Q: The target is a sigma-70 family RNA polymerase sigma factor, or possibly one domain of it, with this sequence: MTDRNPRSAEPPPRPGEPADLPPDVPVEFAAFCELHRPRYLSYARVWLPERAEAAAAVQQAFAEIAVHWRELLGSSNPTAHAWQILRGTVAERTRHPVPAAPDRHPADDDLAILHYVVGLAAPEIADVIGTDTASVAGRLRRTMLREASGW

The starting design is a 76-residue minibinder: MSFLRSILKEFLSNIMRSSENGIEALEEYYEKKMKNPYMDPDYKKILKDVFEEVMKEYKKEKKKDKKKKKKKKKKK

Computed backbone of the complex, before any changes:
Amino acid sequence: MTDRNPRSAEPPPRPGEPADLPPDVPVEFAAFCELHRPRYLSYARVWLPERAEAAAAVQQAFAEIAVHWRELLGSSNPTAHAWQILRGTVAERTRHPVPAAPDRHPADDDLAILHYVVGLAAPEIADVIGTDTASVAGRLRRTMLREASGW
Amino acid sequence: MSFLRSILKEFLSNIMRSSENGIEALEEYYEKKMKNPYMDPDYKKILKDVFEEVMKEYKKEKKKDKKKKKKKKKKK
Repeated sequence: MTDRNPRSAEPPPRPGEPADLPPDVPVEFAAFCELHRPRYLSYARVWLPERAEAAAAVQQAFAEIAVHWRELLGSSNPTAHAWQILRGTVAERTRHPVPAAPDRHPADDDLAILHYVVGLAAPEIADVIGTDTASVAGRLRRTMLREASGW
Repeated sequence: MSFLRSILKEFLSNIMRSSENGIEALEEYYEKKMKNPYMDPDYKKILKDVFEEVMKEYKKEKKKDKKKKKKKKKKK
């Protein structure tokens, strides 16, 4: 028999729970965070080499996603919207702005990072950024053809 | 110069600097990536070149640190 008193005896967070989440987070949001945390963190560490900075960036992104969670669920692509929040958070914190160039596609740079540096397969990348596997695969092929040509 | 090469250079250098055992962590990362048979061979060539560059810089820094230790010992 479990005796729970909601006014005064909330159980402590378990090890491995996301820190700094609002206390009454929907279970769906907590699951979203656990699903995406390792991949978001791996991406953030590419740009933010200090482990504490990368973790702080991911936590900040989750806090912003939490604020907008209901709105995100009502959108056409919640996963893609959440990914854009993470990208924006990492970009704000980085000291290395990406140069603006007419033939450069920052979203394609992210795919190359996720695939080649982090090591995600195309279906995993599609799940993280909210798109389809064929689109990811085609864009990665374009990136490597460009690198191989040296132009 | 490629974007991917630049990102790899910085990322591998950060692995090496991250701890006392950074060289072991860097070697583990490299071996894991090179073992992947589905990884693009052109990427593996880039990764190999960058890995060797980072290892060369490490050896240069190691020699510089030995020179500093020798100077300190001589001064005493």

Where do they meet?

A: The site is mostly helical. The binder's first helix lies against the target's Val46, Trp47, Pro49, Ile113, Tyr116 and Val117. Its second helix hydrogen-bonds to the target's backbone at Val117 and Val118, while the following loop and third helix reach Tyr116 and Met144. All structures and binding effects here are computed, not measured.

Q: The first trial is L8M/Y43K. The binder's Leu8 touches the target's Val117, while its Tyr43 rests against Tyr116 and Met144 and hydrogen-bonds to the Tyr116 backbone. What happens?

A: The pair is strongly disfavored by the calculation, and no reliable pose emerges. Lysine probably cannot replace the ring's broad contact, but either swap could be responsible.

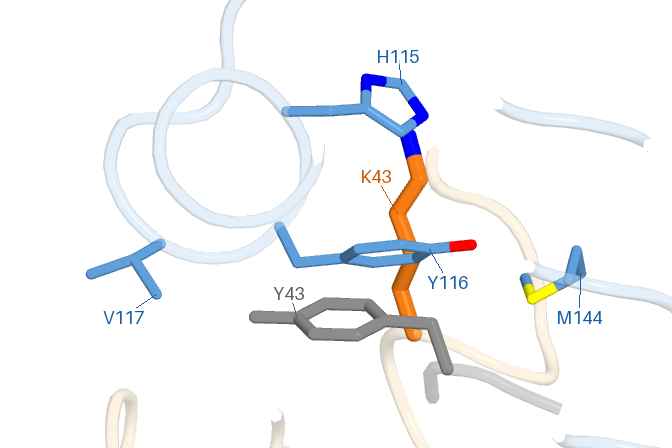
Y43K is shown near the target's His115, Tyr116, Val117 and Met144, with the old side chain gray, the new one orange and target residues blue. Throughout, dashed lines are the polar contacts of just the one model drawn; the text counts only contacts that most of the models share.

Q: What about L4I/F11H? The binder's Leu4 meets the target's Tyr116 and Glu147, and its Phe11 covers Val46 and Val117.

A: This variant is less likely to bind, by the model, and its placement is uncertain. Isoleucine branches closer to the backbone and histidine is more polar than phenylalanine, so either might spoil a nonpolar fit.

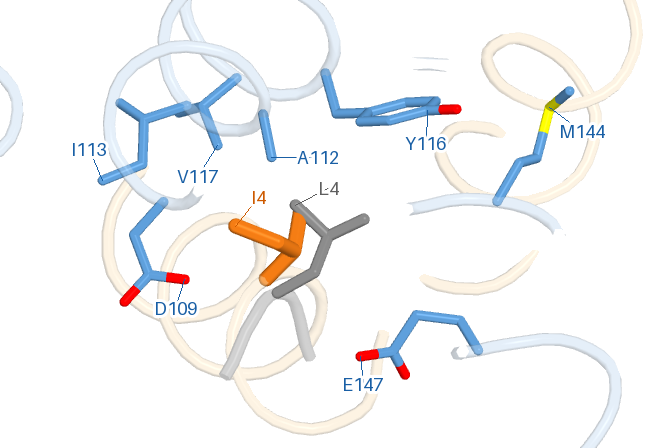
L4I is shown with the target's Ala112, Tyr116 and Glu147.

Q: And Y43P alone, replacing the ring that touches the target's Tyr116 and Met144?

A: That is predicted to diminish binding, and the model settles on no arrangement. Proline lacks tyrosine's reach and hydroxyl, and it may also distort the third helix.

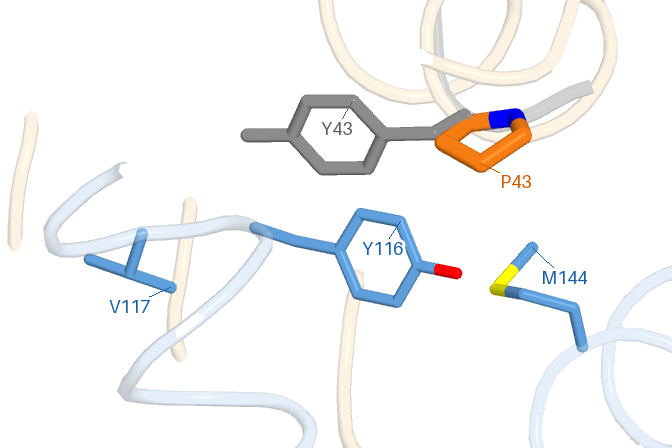
Y43P is shown with the target's Tyr116, Val117 and Met144.

Q: L4N changes the leucine beside the target's Tyr116 and Glu147. How does it fare?

A: It is computed to be highly unfavorable, with no dependable pose. Asparagine is near leucine in size but polar, which suggests this spot needs a nonpolar surface against the tyrosine ring.

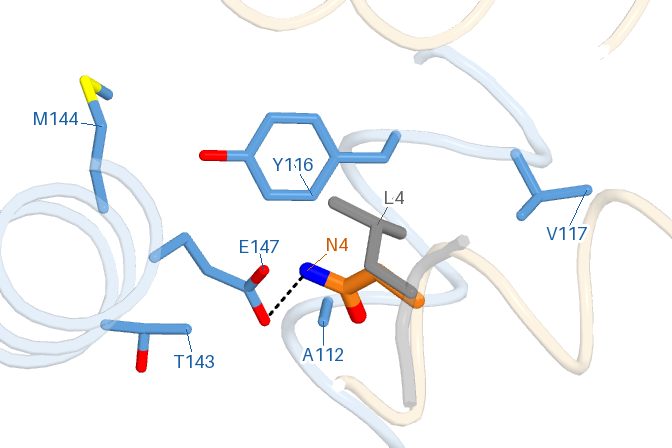
L4N is shown with the target's Ala112, Tyr116 and Glu147.

Q: Next is I7W/N14F. The binder's Ile7 touches the target's Trp47, and its Asn14 touches Pro49.

A: Together they are predicted to be very harmful, leaving the binder without a clear position. The large rings may crowd the first helix away from the target, though their effects cannot be separated.

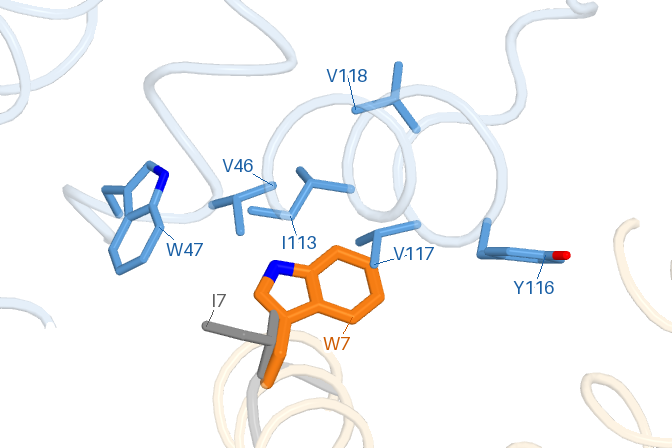
I7W, with the variant laid onto the earlier design's pose, is shown near the target's Val46, Trp47 and Ile113.

Q: What does I7M do at that same contact with the target's Trp47?

A: The calculation disfavors it heavily and gives no trustworthy pose. Methionine is also nonpolar, so isoleucine's compact, branched shape is probably what suits this spot.

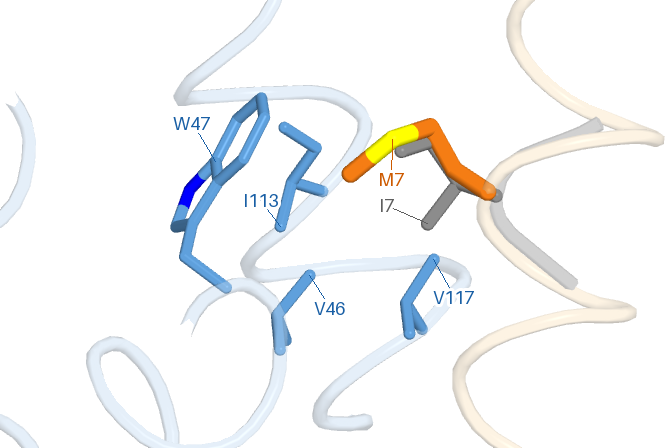
I7M is shown with the target's Val46, Trp47, Ile113 and Val117.

Q: In the binder's loop, Asp40 sits against the target's Met144. What comes of D40M?

A: The swap is computed to be unfavorable, and the docking is uncertain. A nonpolar partner for methionine seems reasonable, so the old contact does not explain this.

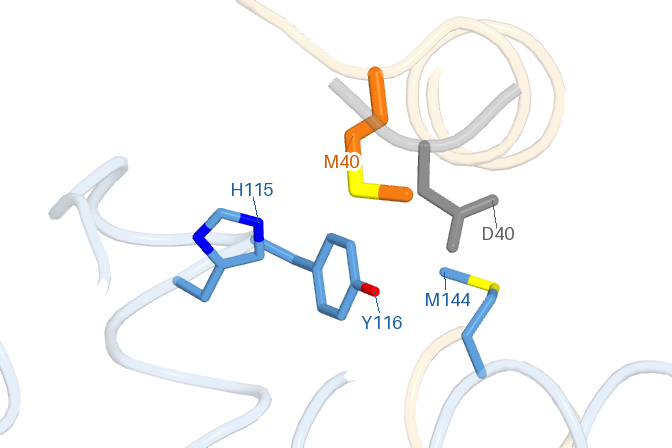
D40M is shown with the target's His115, Tyr116 and Met144.

Q: And D40Q, which keeps a polar group next to the target's Met144?

A: It too is predicted to diminish binding, without a settled pose. Polarity alone appears insufficient, and aspartate's charge or short length may matter.

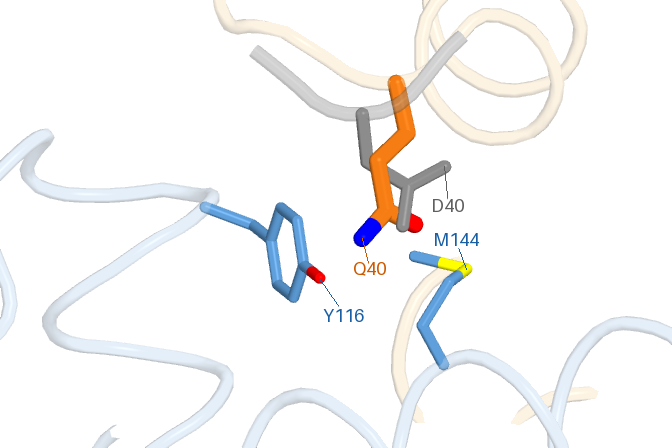
D40Q is shown with the target's Tyr116 and Met144.

Q: The binder's Phe3 nestles among the target's Trp47, Arg104, Asp109 and Ile113. What does F3Y do?

A: It makes the design less likely to bind, by the model, which cannot place it reliably. The added hydroxyl may lack room or a hydrogen-bond partner.

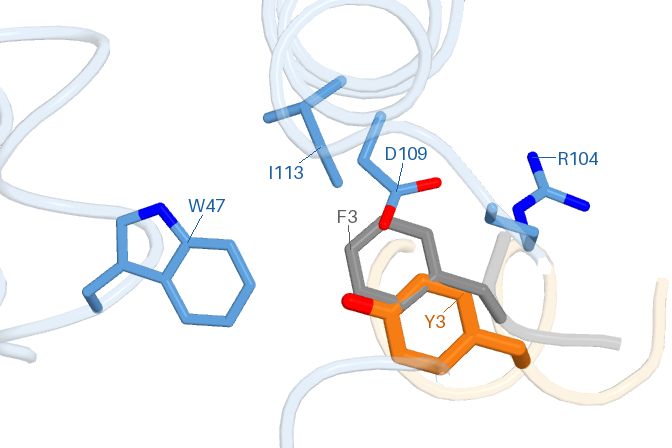
F3Y is shown with the target's Trp47, Arg104, Asp109 and Ile113.

Q: How about N14E, at the binder's contact with the target's Pro49?

A: This is predicted to be harmful, and no convincing pose results. Proline offers a charge nothing to pair with, and the target's neighboring Glu50 might repel it.

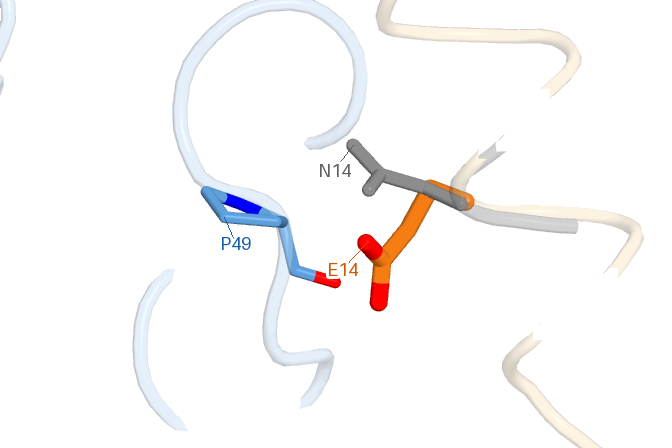
N14E is shown with the target's Pro49.

Q: L8K replaces the leucine touching the target's Val117. What follows?

A: Binding is predicted to diminish sharply, with no clear docking arrangement. Burying a charge against valine would probably be costly.

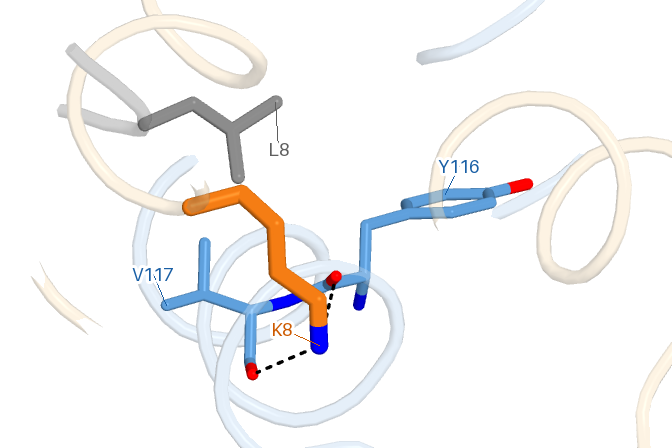
L8K is shown with the target's Tyr116 and Val117.

Q: And L8V, which keeps that neighbor of the target's Val117 nonpolar?

A: It is disfavored by the calculation, though less than lysine, and the pose is again doubtful. Valine may be too short, and it is less suited to a helix than leucine.

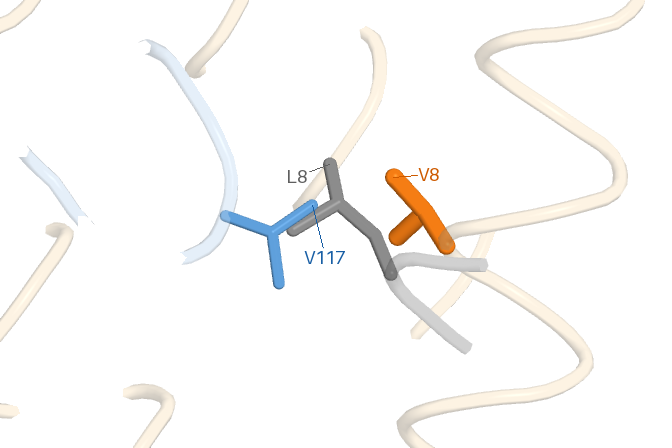
L8V is shown with the target's Val117.

Q: D40A trims the aspartate beside the target's Met144. What is the result?

A: It is computed to be strongly unfavorable, with no firm pose. Since methionine, glutamine and alanine all fall short, aspartate may have a structural role, perhaps capping the start of the binder's third helix.

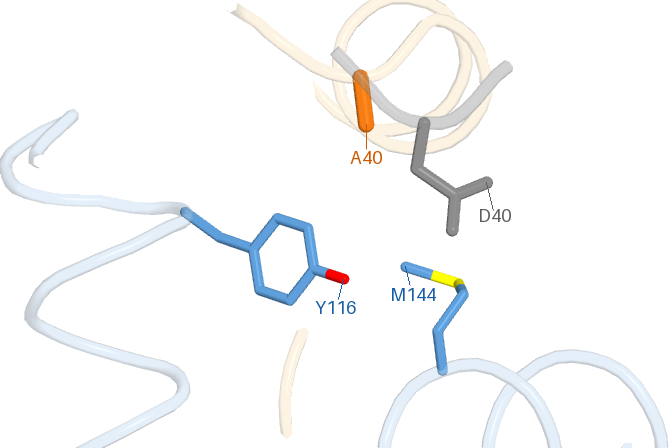
D40A is shown with the target's Tyr116 and Met144.

Q: The binder's Glu10, in the first helix, has no steady contact with the target. What about E10R?

A: E10R is predicted to boost binding and becomes the current lead. Arg10 lies against the target's Trp47 and His96 and hydrogen-bonds to the His96 backbone, so its length and donor groups likely supply a new anchor. Meanwhile the binder's Lys33 shifts its backbone hydrogen bonding from the target's Val117 and Val118 to Tyr116, and its Asp42 meets Ala148.

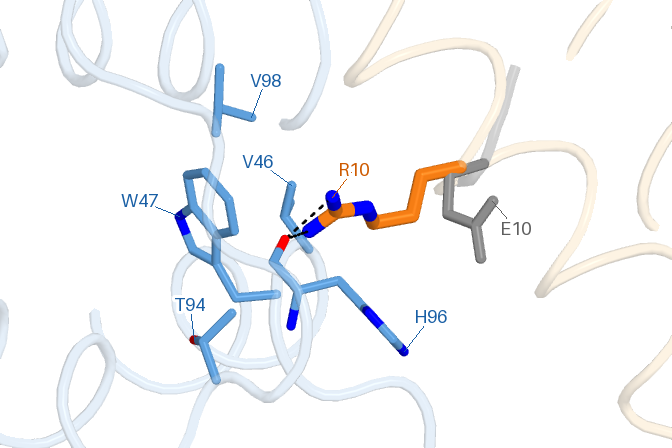
E10R is shown with the target's Trp47, His96 and Val98.

Q: On that lead comes S6E/S18T. Neither serine, both in the binder's first helix, touches the target consistently.

A: The pair is favored by the calculation and is carried forward. Glu6 only grazes the target's Val98, while Thr18 meets Pro49, perhaps through its extra methyl group. The binder's Arg17 gains a salt bridge to the target's Glu50, and its Lys33 regains the bond to Val117, though its Arg10 leaves Trp47. Neither swap can be credited alone.

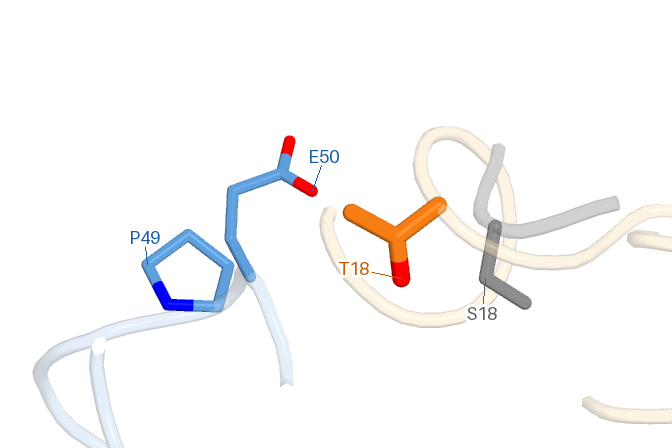
S18T is shown with the target's Pro49 and Glu50.

Q: K33M replaces the second-helix lysine that hydrogen-bonds to the backbone of the target's Val117. How does that go?

A: The design is more likely to bind, by the model, and takes over as the current lead. Met33 rests against the target's Gly119. Glycine leaves the backbone exposed, and covering it with an uncharged chain may outweigh a bond that keeps shifting. The binder's Met1 also gains a backbone hydrogen bond with the target's Glu147, its Leu4 reaches Ala112 and its Ile7 reaches Val98, while its Phe3 loses Trp47.

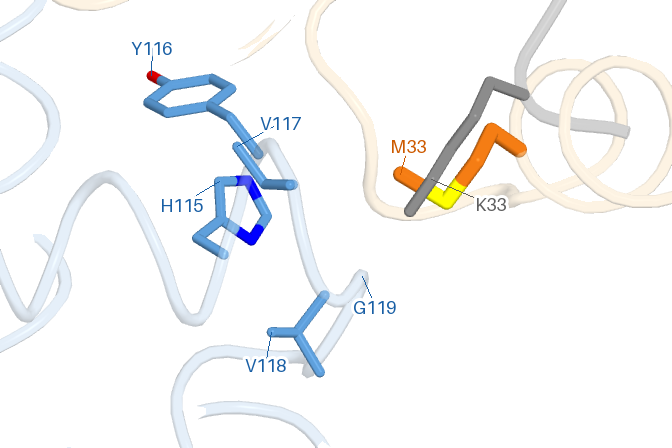
K33M is shown with the target's Val117, Val118 and Gly119.

Q: What about L4H/Y43L? The binder's Leu4 now touches the target's Ala112, Tyr116 and Glu147, and its Tyr43 still lies against Tyr116 and bonds to its backbone.

A: This is predicted to be very harmful, and no credible pose remains. Histidine brings polarity and leucine cannot make the side-chain hydrogen bond. Both plausibly disturb the hold on the target's Tyr116, in unknown shares.

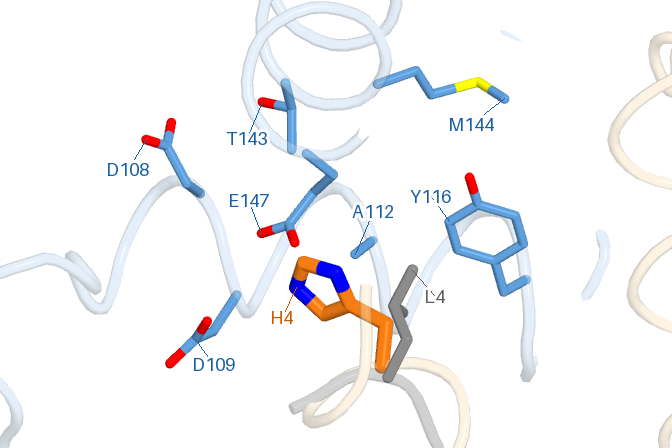
L4H is shown with the target's Ala112, Tyr116 and Glu147.

Q: The binder's Ile46, in the third helix, makes no lasting target contact. What does I46M do?

A: It is predicted to be helpful and joins the current lead. Met46 reaches the target's Trp151, probably because its longer, flexible chain can settle against the ring. The binder's Leu4 also meets Trp151, and hydrogen bonds to the target's Glu147 now come from the binder's Ser2 and Leu4 backbone instead of Met1.

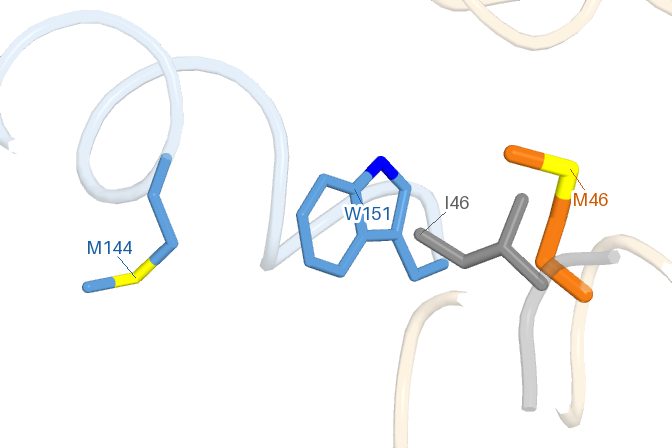
I46M is shown with the target's Met144 and Trp151.

Q: And K71R, far along the binder's third helix, where the lysine has no steady target contact?

A: The swap is predicted to be harmless, with no real gain, and is not kept. Arginine also stays clear of the target and preserves the charge, which likely explains the tie.

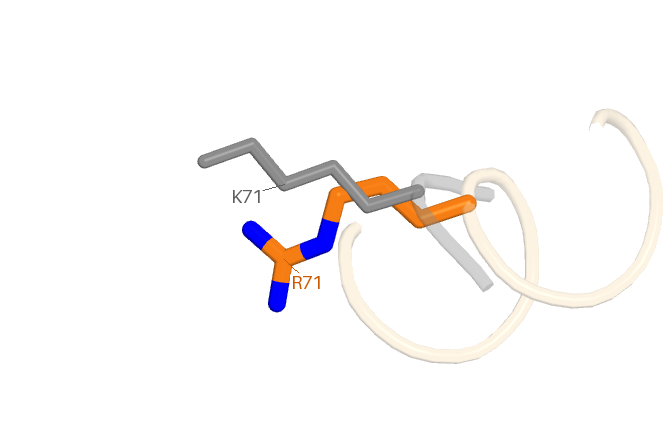
K71R is shown with the old binder laid onto the new pose and no target residue near enough to draw.

Q: Which design is best overall?

A: The one carrying S6E/E10R/S18T/K33M/I46M, which is far more likely to bind than the start, by the model, and has a confidently predicted interface. Its sequence is: MSFLREILKRFLSNIMRTSENGIEALEEYYEKMMKNPYMDPDYKKMLKDVFEEVMKEYKKEKKKDKKKKKKKKKKK

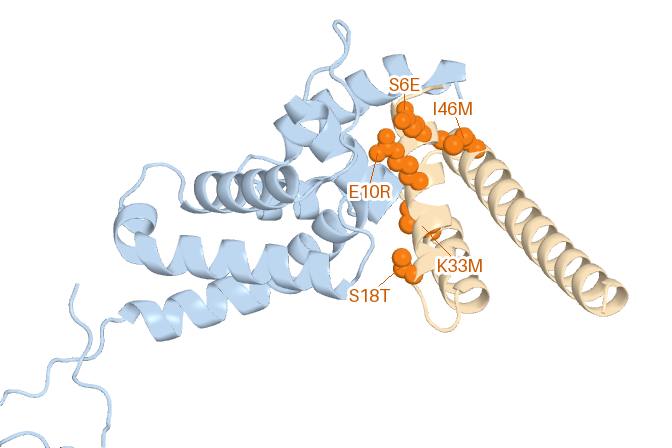
The whole final complex shows the target in pale blue, the binder in pale orange and the side chains that differ from the start as orange spheres.

Q: What does this target want from a binder?

A: The predictions favor a closely fitted nonpolar face on the first helix. The binder's Phe3 sits by the target's Ile113, its Leu4 by Tyr116 and Trp151, its Ile7 by Trp47, and its Phe11 by Val46 and Val117, although position 11 is never changed alone. Leucine is also preferred at binder position 8, asparagine at 14 and aspartate at 40. The binder's Tyr29 and Tyr43 hydrogen-bond to the target's backbone at Val117 and Tyr116.

The computed gains come mostly from positions that had no steady contact. Around the core, the model favors long side chains: arginine at binder position 10 for the target's His96 backbone, and methionines at 33 and 46 for Gly119 and Trp151. Glu6 and Thr18 are supported only as a pair. The predictions argue against polar or charged groups at binder positions 3, 4 and 8, proline at 43, and reshaping the core even with similar nonpolar residues.